# Mutations in a minibinder against an Lrp/AsnC family regulator

The target was an Lrp/AsnC family transcriptional regulator from Rhodobacterales.

Target sequence: MLDDIDRRILRLLQADPATAMPELAEATGLTPARATRRVDRLRADRIIQGSHAIIHWPALGYAVSVSLRITLDKAVARAFDEFISAARAVPEVIEIQTFLGRVDVRLSLIARDLSDYQRIYREDVLTLPHIADIEALMTVASVKSDESLPL

Starting binder sequence: MTKKEEMLELVDKMFDLMSEIAERYTPEEIEEFFETQGFYMRLGDDFSIHLYGADENEDGELNFYYRTKISN

Backbone model:
């Protein structure tokens, strides 16, 4: 069960995952050693599962984003597990979503431009195992505006 | 030509059309094209590609809607 100190730790880390341990300890009234033990317990109990940055990909030069809905071959045992394992190895796949009661998987991908995505599609997507159908929404950001320079 | 090579050629044609749309056509021309037709190609019963839509979102970004069907 989470106590008030645990909840305060979680709020601080949610607001700034980079909060230093001495700062966290001060804000919670703990010694740094006690704060460390609490954070370690929260991680071990999987209350803290990780953190990540939210990235504006066009600012890094990725002008193309794609949402793929992939239907897998129902006749193949373990098609889902094999597909997911292979999809995790594709660097341009930035998100994998699965849905209850379906064999459908959604992938989110980024690419620099249409030509780059064509290469990725041919070499890294169509080669994934057990695909029966891919339905895609591709969005191409403008590369001509200062406000949207994805370079 | 192998069957895989033929499938990739069809994929390349679809992306060539996407590139041309992104560079050359007005939203009105794009809308008219997809109201009356689109780009659909197949190779036997085993493979098809379909570029069935394109439009602009409210930020002026171009969207493409396409499907690849693969049977083994």
């Amino acid at each position: 069960m989470l106590d008030d100190i645990d909840r305060r730790i979680l709020r601080l880390l949610q607001a700034d995952p980079a909060t230093a341990m001495p700062e966290l300890a001060e804000a919670t009234g703990l010694t740094p050693a006690r704060a460390t033990r609490r954070v370690d317990r929260l991680r071990a109990d999987r209350i803290i599962q990780g953190s990540h940055a939210i990235i504006h990909w066009p600012a890094l030069g990725y002008a193309v984003s794609v949402s793929l809905r992939i239907t897998l071959d129902k006749a193949v045992a373990r098609a889902f597990d094999e597909f997911i394992s292979a999809a995790r190895a594709v660097p341009e796949v930035i998100e994998i979503q699965t849905f209850l009661g379906r064999v459908d998987v959604r992938l989110s991908l980024i690419a620099r431009d249409l030509s780059d995505y064509q290469r990725i599609y041919r070499e890294d997507v169509l080669t994934l195992p057990h695909i029966a159908d891919i339905e895609a929404l591709m969005t191409v950001a403008s590369v001509k505006s200062d406000e949207s320079l994805p370079l | 030509m192998t069957k895989k090579e033929e499938m990739l050629e069809l994929v390349d044609k679809m992306f060539d059309l996407m590139s041309e749309i992104a560079e050359r056509y007005t939203p009105e021309e794009i809308e008219e094209f997809f109201e009356t037709q689109g780009f659909y190609m197949r190779l036997g019963d085993d493979f098809s590609i379909h570029l069935y839509g394109a439009d602009e979102n409210e930020d002026g970004e171009l969207n493409f809607y396409y499907r690849t069907k693969i049977s083994n």

Nothing was measured in a laboratory: every structure and outcome is a computed prediction.

## Step 1: Y65->N and R67->H

On the binder's third strand, Y65 lay against target L137 and R67 formed a salt bridge with target D133. The variant was predicted to engage the target far less strongly than the parent sequence, the best design so far, and was dropped. No reliable complex emerged. Asparagine offers leucine little nonpolar surface and histidine is mostly uncharged, so either mutation could have been responsible.

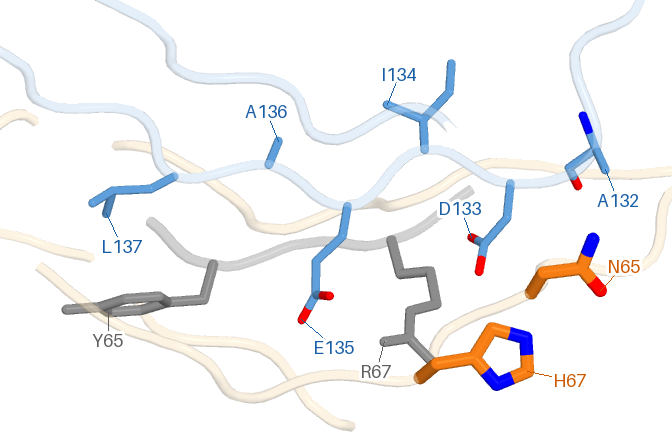
Y65->N and R67->H on the parent pose near target L137 and D133, with old side chains gray, new ones orange and target residues blue. Here and below, any dashes link polar atoms that lie close in one sampled model; a bond that most other predictions lack is treated as absent in the text.

## Step 2: Y40->V and E61->N

Binder Y40, on the first strand, had no lasting target contact, while E61, on the third, rested against target T139 and A141. With both mutations, the modelled grip tightened, and this variant became the parent sequence. N61 kept those contacts and added a hydrogen bond to the backbone of target S142, and binder F15 gained contact with target L114. V40 stayed out of the interface. The short amide plausibly suited the nearby backbone, although its effect was not isolated.

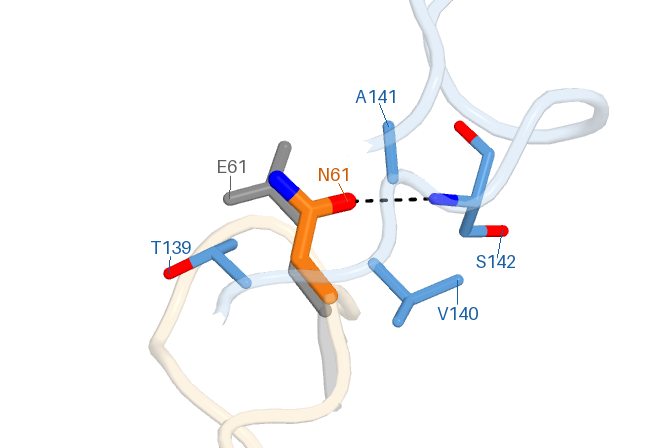
E61->N beside target T139, A141 and S142.

## Step 3: N61->H, N63->W and Y66->L

Along the binder's third strand, N61 bonded to target S142, and N63 touched target L137 and bonded to T139. Binder Y66 hydrogen-bonded to target Y117, lay against Y121 and A136, and paired with the A136 backbone. The predicted result was a large loss in affinity, and the parent sequence stayed. The variant could not be placed reliably, perhaps because up to three side-chain hydrogen bonds were disturbed at once.

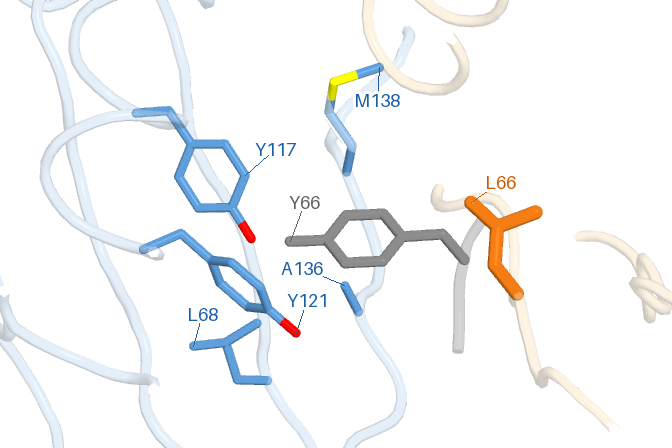
Y66->L among target Y117, Y121, A136 and M138.

## Step 4: D12->N, F15->V and K69->R

On the binder's first helix, D12 formed a hydrogen bond with target Q118 and a salt bridge with R122, while F15 nestled among target L114, Y117, Q118 and Y121. Binder K69 only grazed target A132 and D133. Relative to the parent sequence, the mutations made the computed interaction much weaker and were discarded. The binding mode was uncertain. Removing both a charge pair and a large ring probably mattered more than the conservative change at 69.

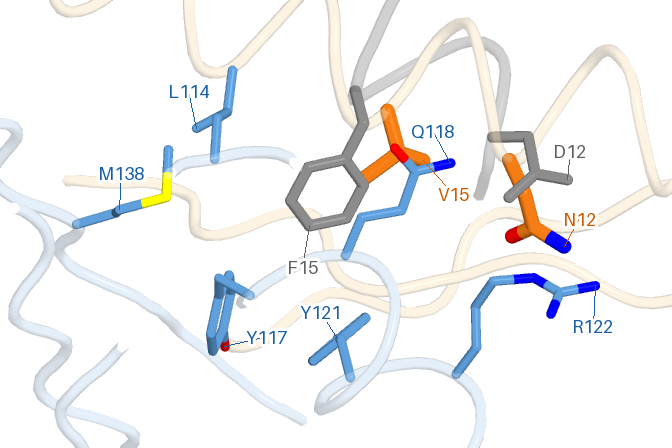
D12->N and F15->V on the parent pose near target Y117, Q118, Y121 and R122.

## Step 5: E35->K and N63->Q

Binder E35, on the second helix, made no persistent target contact, and N63 met target L137 and T139. The pair left the predicted interaction about the same and was not retained. K35 remained uninvolved. The longer Q63 kept the L137 contact and the T139 hydrogen bond and also rested on T139, while binder N61 stopped doing so, suggesting that one contact was traded for another.

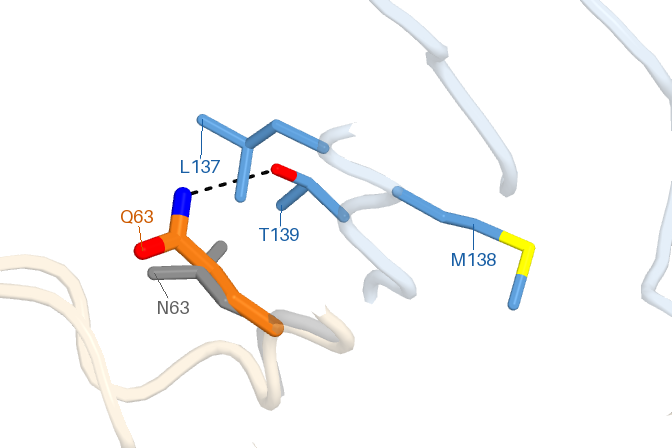
N63->Q beside target L137, M138 and T139.

## Step 6: D12->F and N61->E

Binder D12 held target Q118 and R122, and N61 reached the backbone of target S142. This variant was predicted to engage the target much less strongly, so the parent sequence stood. No dependable pose was found. Because the starting design had accommodated E61, suspicion fell mainly on F12, which can form neither of aspartate's polar links.

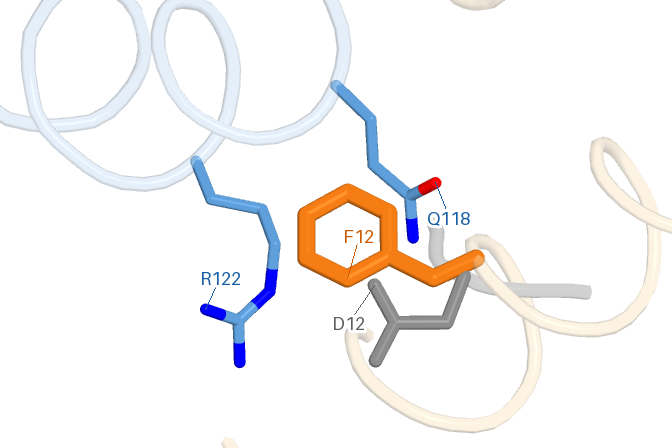
D12->F on the parent pose beside target Q118 and R122.

## Step 7: F15->L, Y66->W and T68->I

Binder F15 and Y66 both contacted target Y117 and Y121, and binder T68 hydrogen-bonded to Y121 and paired with the target I134 backbone. Once these were replaced, the modelled grip was far looser, and the variant was set aside. Its placement was unresolved. Two hydroxyls were removed and two rings replaced, which likely spoiled the fit around the target's tyrosines.

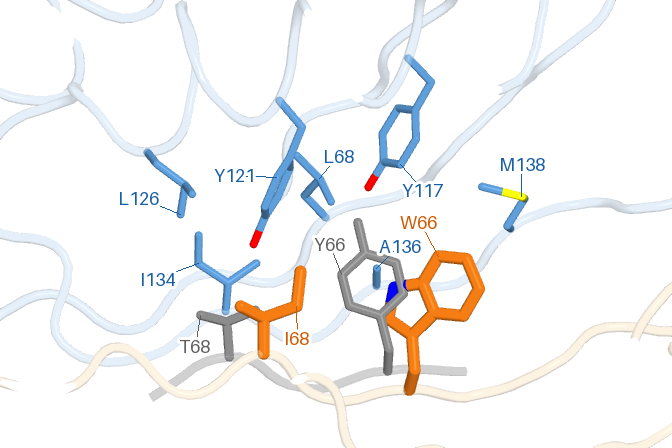
Y66->W and T68->I near target Y117, Y121, I134 and A136.

## Step 8: Y66->N and I70->V

Binder Y66 bridged the target's helix and strand, touching Y117, Y121 and A136, whereas I70 bonded to target A132 only through its backbone. Predicted affinity fell sharply, and neither mutation was kept. No convincing complex formed. Valine suits strands and can keep a backbone bond, so the loss of tyrosine's ring and reach seemed the likelier cause.

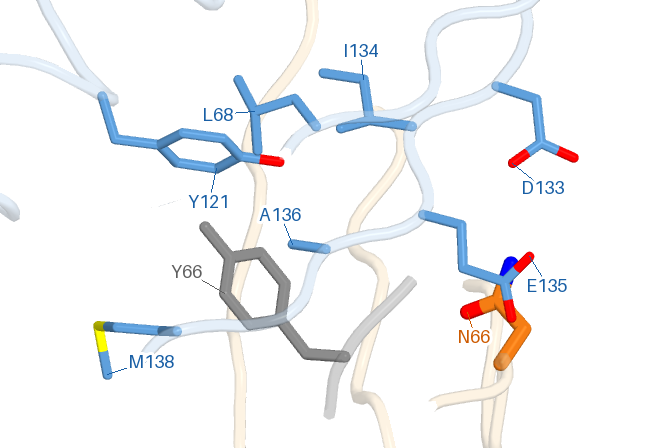
Y66->N on the parent pose near target Y121, A136 and M138.

## Step 9: L8->W and N61->G

Binder L8, on the first helix, lay against target R122, and N61 contacted target T139, A141 and S142. The computed interaction was much weaker than that of the parent sequence, which was retained. W8 still met R122, but G61 only brushed target V140, A141 and S142, and binder F15 lost target L114. Glycine may have loosened the strand's end, or tryptophan may have shifted the helix.

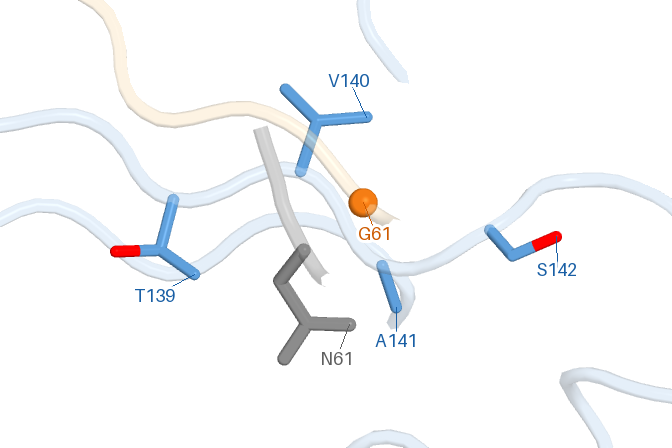
N61->G beside target T139, V140, A141 and S142.

## Step 10: N61->S, Y66->W and R67->W

Binder N61 bonded to target S142, Y66 bonded to target Y117, and R67 lay across target D133 and E135, forming a salt bridge with D133. These mutations greatly weakened the predicted interaction and were not carried forward. The model gave no trustworthy pose. Tryptophan at 67 offered no charge to two acidic residues, and the other mutations may have compounded that loss.

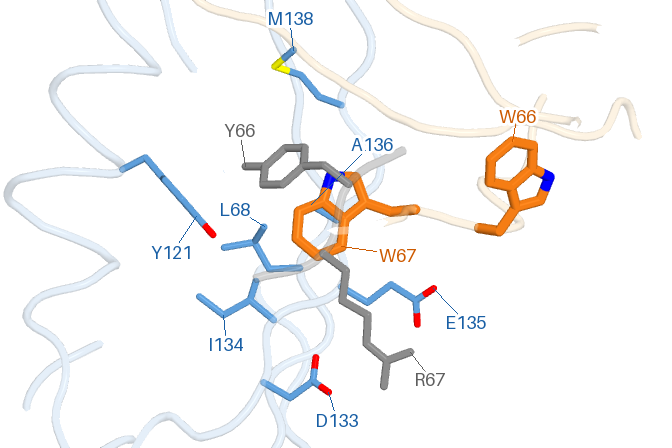
Y66->W and R67->W on the parent pose near target Y121, D133, E135 and A136.

## Step 11: L8->I, Y66->N and R67->K

Binder L8 touched target R122, Y66 sat against target Y121 and A136, and R67 paired with target D133. The variant was expected to engage the target far less strongly and was dropped. Its position could not be established. Isoleucine and lysine preserved the general chemistry of their sites, so, as in step 8, N66 was the leading suspect.

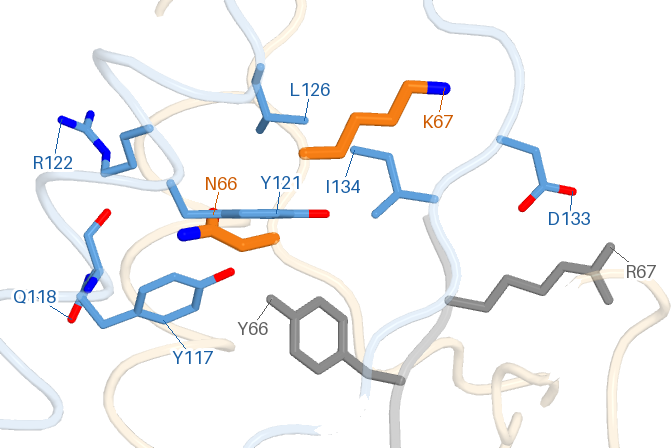
Y66->N and R67->K on the parent pose near target Y117, Y121 and D133.

## Step 12: D12->E, F15->H and L62->K

Binder D12 and F15 faced the target helix around Q118, while L62 made a backbone bond to target V140. The modelled grip loosened greatly, leaving the parent sequence in place. No well-defined complex was obtained. Glutamate kept the charge but changed its reach, and histidine put a polar ring in a largely nonpolar site, so either might have disrupted the helix contact.

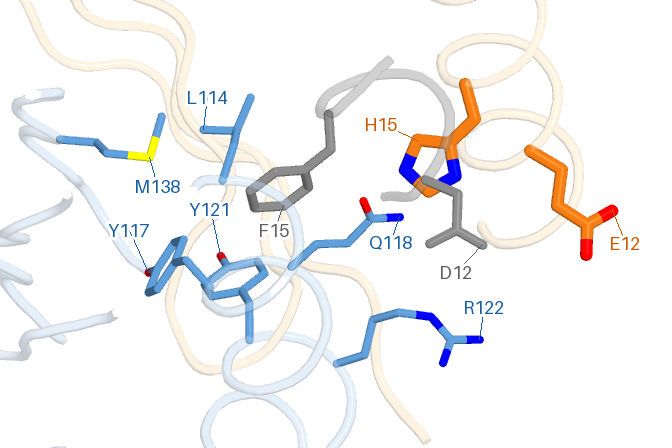
D12->E and F15->H on the parent pose near target Y117, Q118, Y121 and R122.

## Step 13: Y52->F and I70->F

Binder Y52, on the second strand, hydrogen-bonded to target E135, and I70 paired with the target A132 backbone. A large loss in affinity was predicted, and the variant was discarded. The pose was again uncertain. F52 lacked the bonding hydroxyl, and F70 may have been too bulky, but the two effects could not be separated.

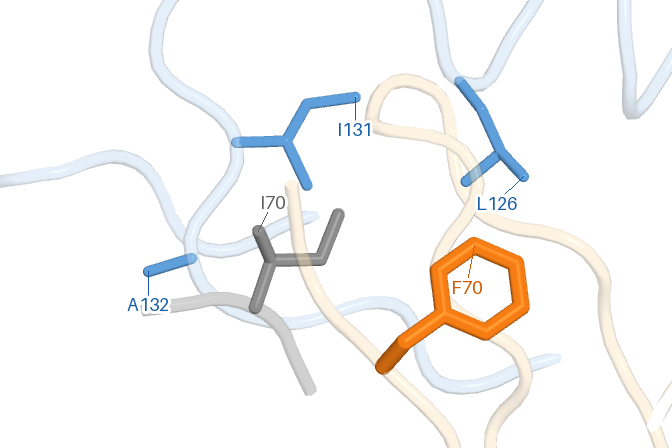
I70->F on the parent pose near target L126, I131 and A132.

## Step 14: N63->Q, S71->N and N72->H

Binder N63 contacted target L137 and T139, S71 had no consistent partner, and the terminal N72 hydrogen-bonded to target D73. Relative to the parent sequence, the predicted interaction was stronger, and all three mutations were carried forward. Q63 repeated its step 5 contacts, N71 stayed free, and H72 bonded to the backbone of target I131 instead of D73. Since Q63 had brought no gain alongside K35, the new terminal bond was a plausible, though unproven, contributor.

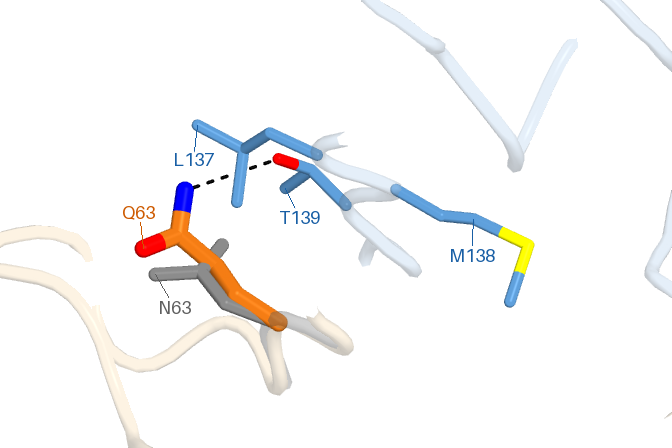
N63->Q next to target L137, M138 and T139.

## Step 15: D16->A and S19->A

On the binder's first helix, D16 skimmed target Q118 and S19 skimmed target L114. The mutations left predicted binding essentially unchanged and were not adopted. A16 lost its marginal contact, A19 kept its own, and binder D12 lay more closely against target R122. Both positions appeared peripheral enough to tolerate a small, helix-friendly residue.

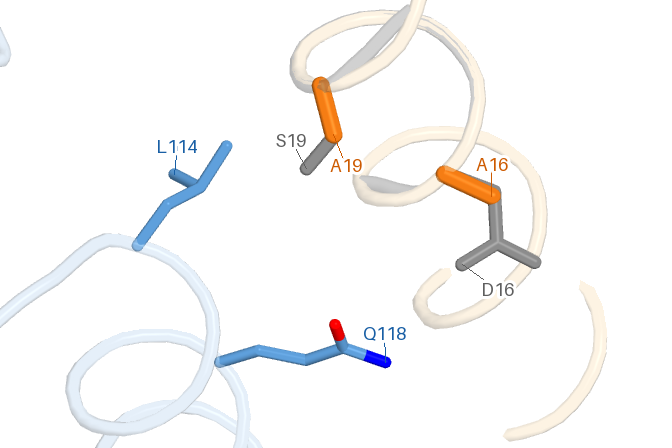
D16->A and S19->A near target Q118 and L114.

## Step 16: D12->N, S19->N and F64->Y

Binder D12 bonded to target Q118 and R122, S19 was at the fringe of target L114, and F64 met target M138 through both ring and backbone. The variant was predicted to engage the target much less strongly, and the parent sequence remained. No reliable arrangement was found. As in step 4, N12 gave up the salt bridge, and the added hydroxyl at 64 may have suited its nonpolar surroundings poorly.

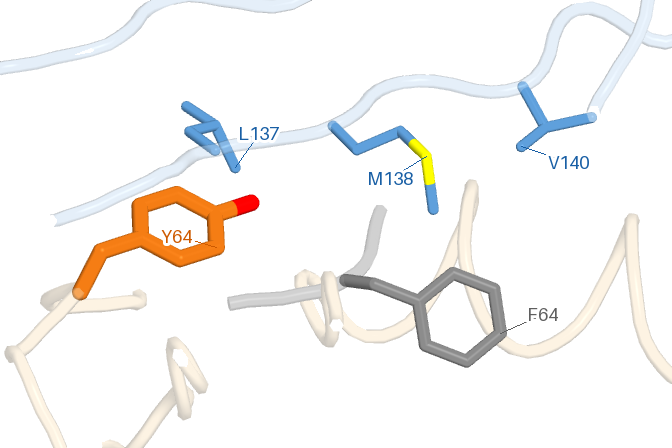
F64->Y on the parent pose near target L137, M138 and V140.

## Step 17: K4->L and F64->V

Binder K4, early in the first helix, made only glancing contact with target T127, whereas F64 rested on target M138. With these mutations the modelled grip was far looser, and they were rejected. The complex was poorly defined. Valine probably could not fill the ring's space, although L4 was not tested separately.

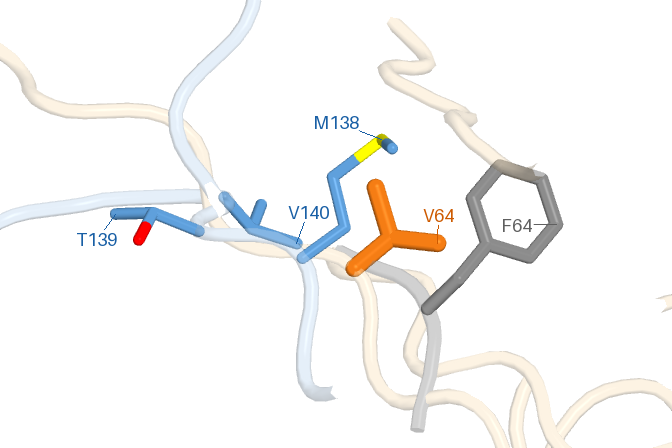
F64->V near target M138, T139 and V140.

## Step 18: D16->H, L62->G and K69->I

Binder D16 and K69 lightly touched target Q118 and A132/D133, respectively, while L62 paired with the target V140 backbone. Computed affinity dropped steeply, and the parent sequence was kept. No credible pose resulted. These side chains had made few target contacts, so contacts did not explain the loss, though a flexible glycine could have destabilized the pairing strand.

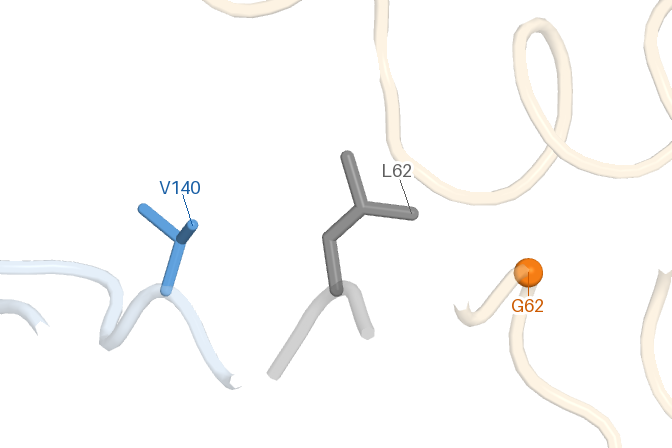
L62->G on the parent pose beside target V140.

## The resulting design

The best design came from step 14 and carried Y40->V, E61->N, N63->Q, S71->N and N72->H. Its interface was modelled with confidence, and it was predicted to bind more strongly than the starting binder.

Final binder sequence: MTKKEEMLELVDKMFDLMSEIAERYTPEEIEEFFETQGFVMRLGDDFSIHLYGADENEDGNLQFYYRTKINH

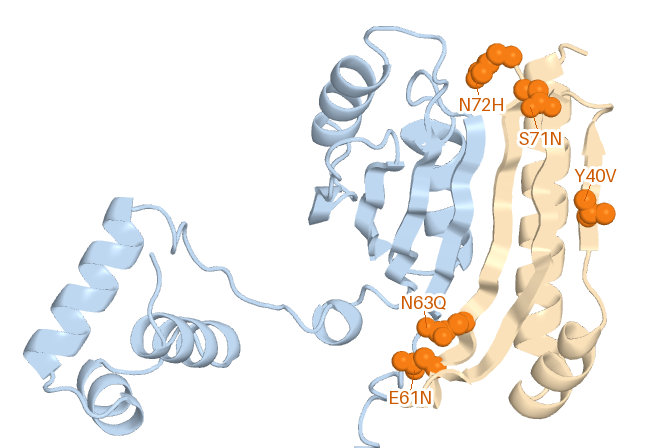
The final complex, with the target pale blue, the binder pale orange and side chains that differ from the start as orange spheres.

## What the target wants from a binder

The predictions favored a strand pairing, through binder positions 62, 64, 66, 68 and 70, with the backbone of target V140, M138, A136, I134 and A132. Its preferred side chains were phenylalanine at 64 against target M138, tyrosines at 65 and 66 against target L137 and Y117/Y121, arginine at 67 for target D133, and a threonine hydroxyl at 68 for target Y121. The best design also offered polar groups at 52, 61, 63 and 72 to target E135, S142, T139 and I131.

Against the target helix, the predictions favored aspartate at binder position 12 for Q118 and R122, and phenylalanine at 15 beside Y117 and Y121. Nonpolar binder residues L8, V11 and M18 covered target R122, Y121 and M138. Binder positions 16 and 19 tolerated alanine.

Every variant that replaced binder D12, F15, L62, F64, Y66, R67 or I70 fared far worse in the predictions, as did both that put glycine in the pairing strand. Such changes appeared best avoided, although each came with other mutations and none was shown to be harmful alone.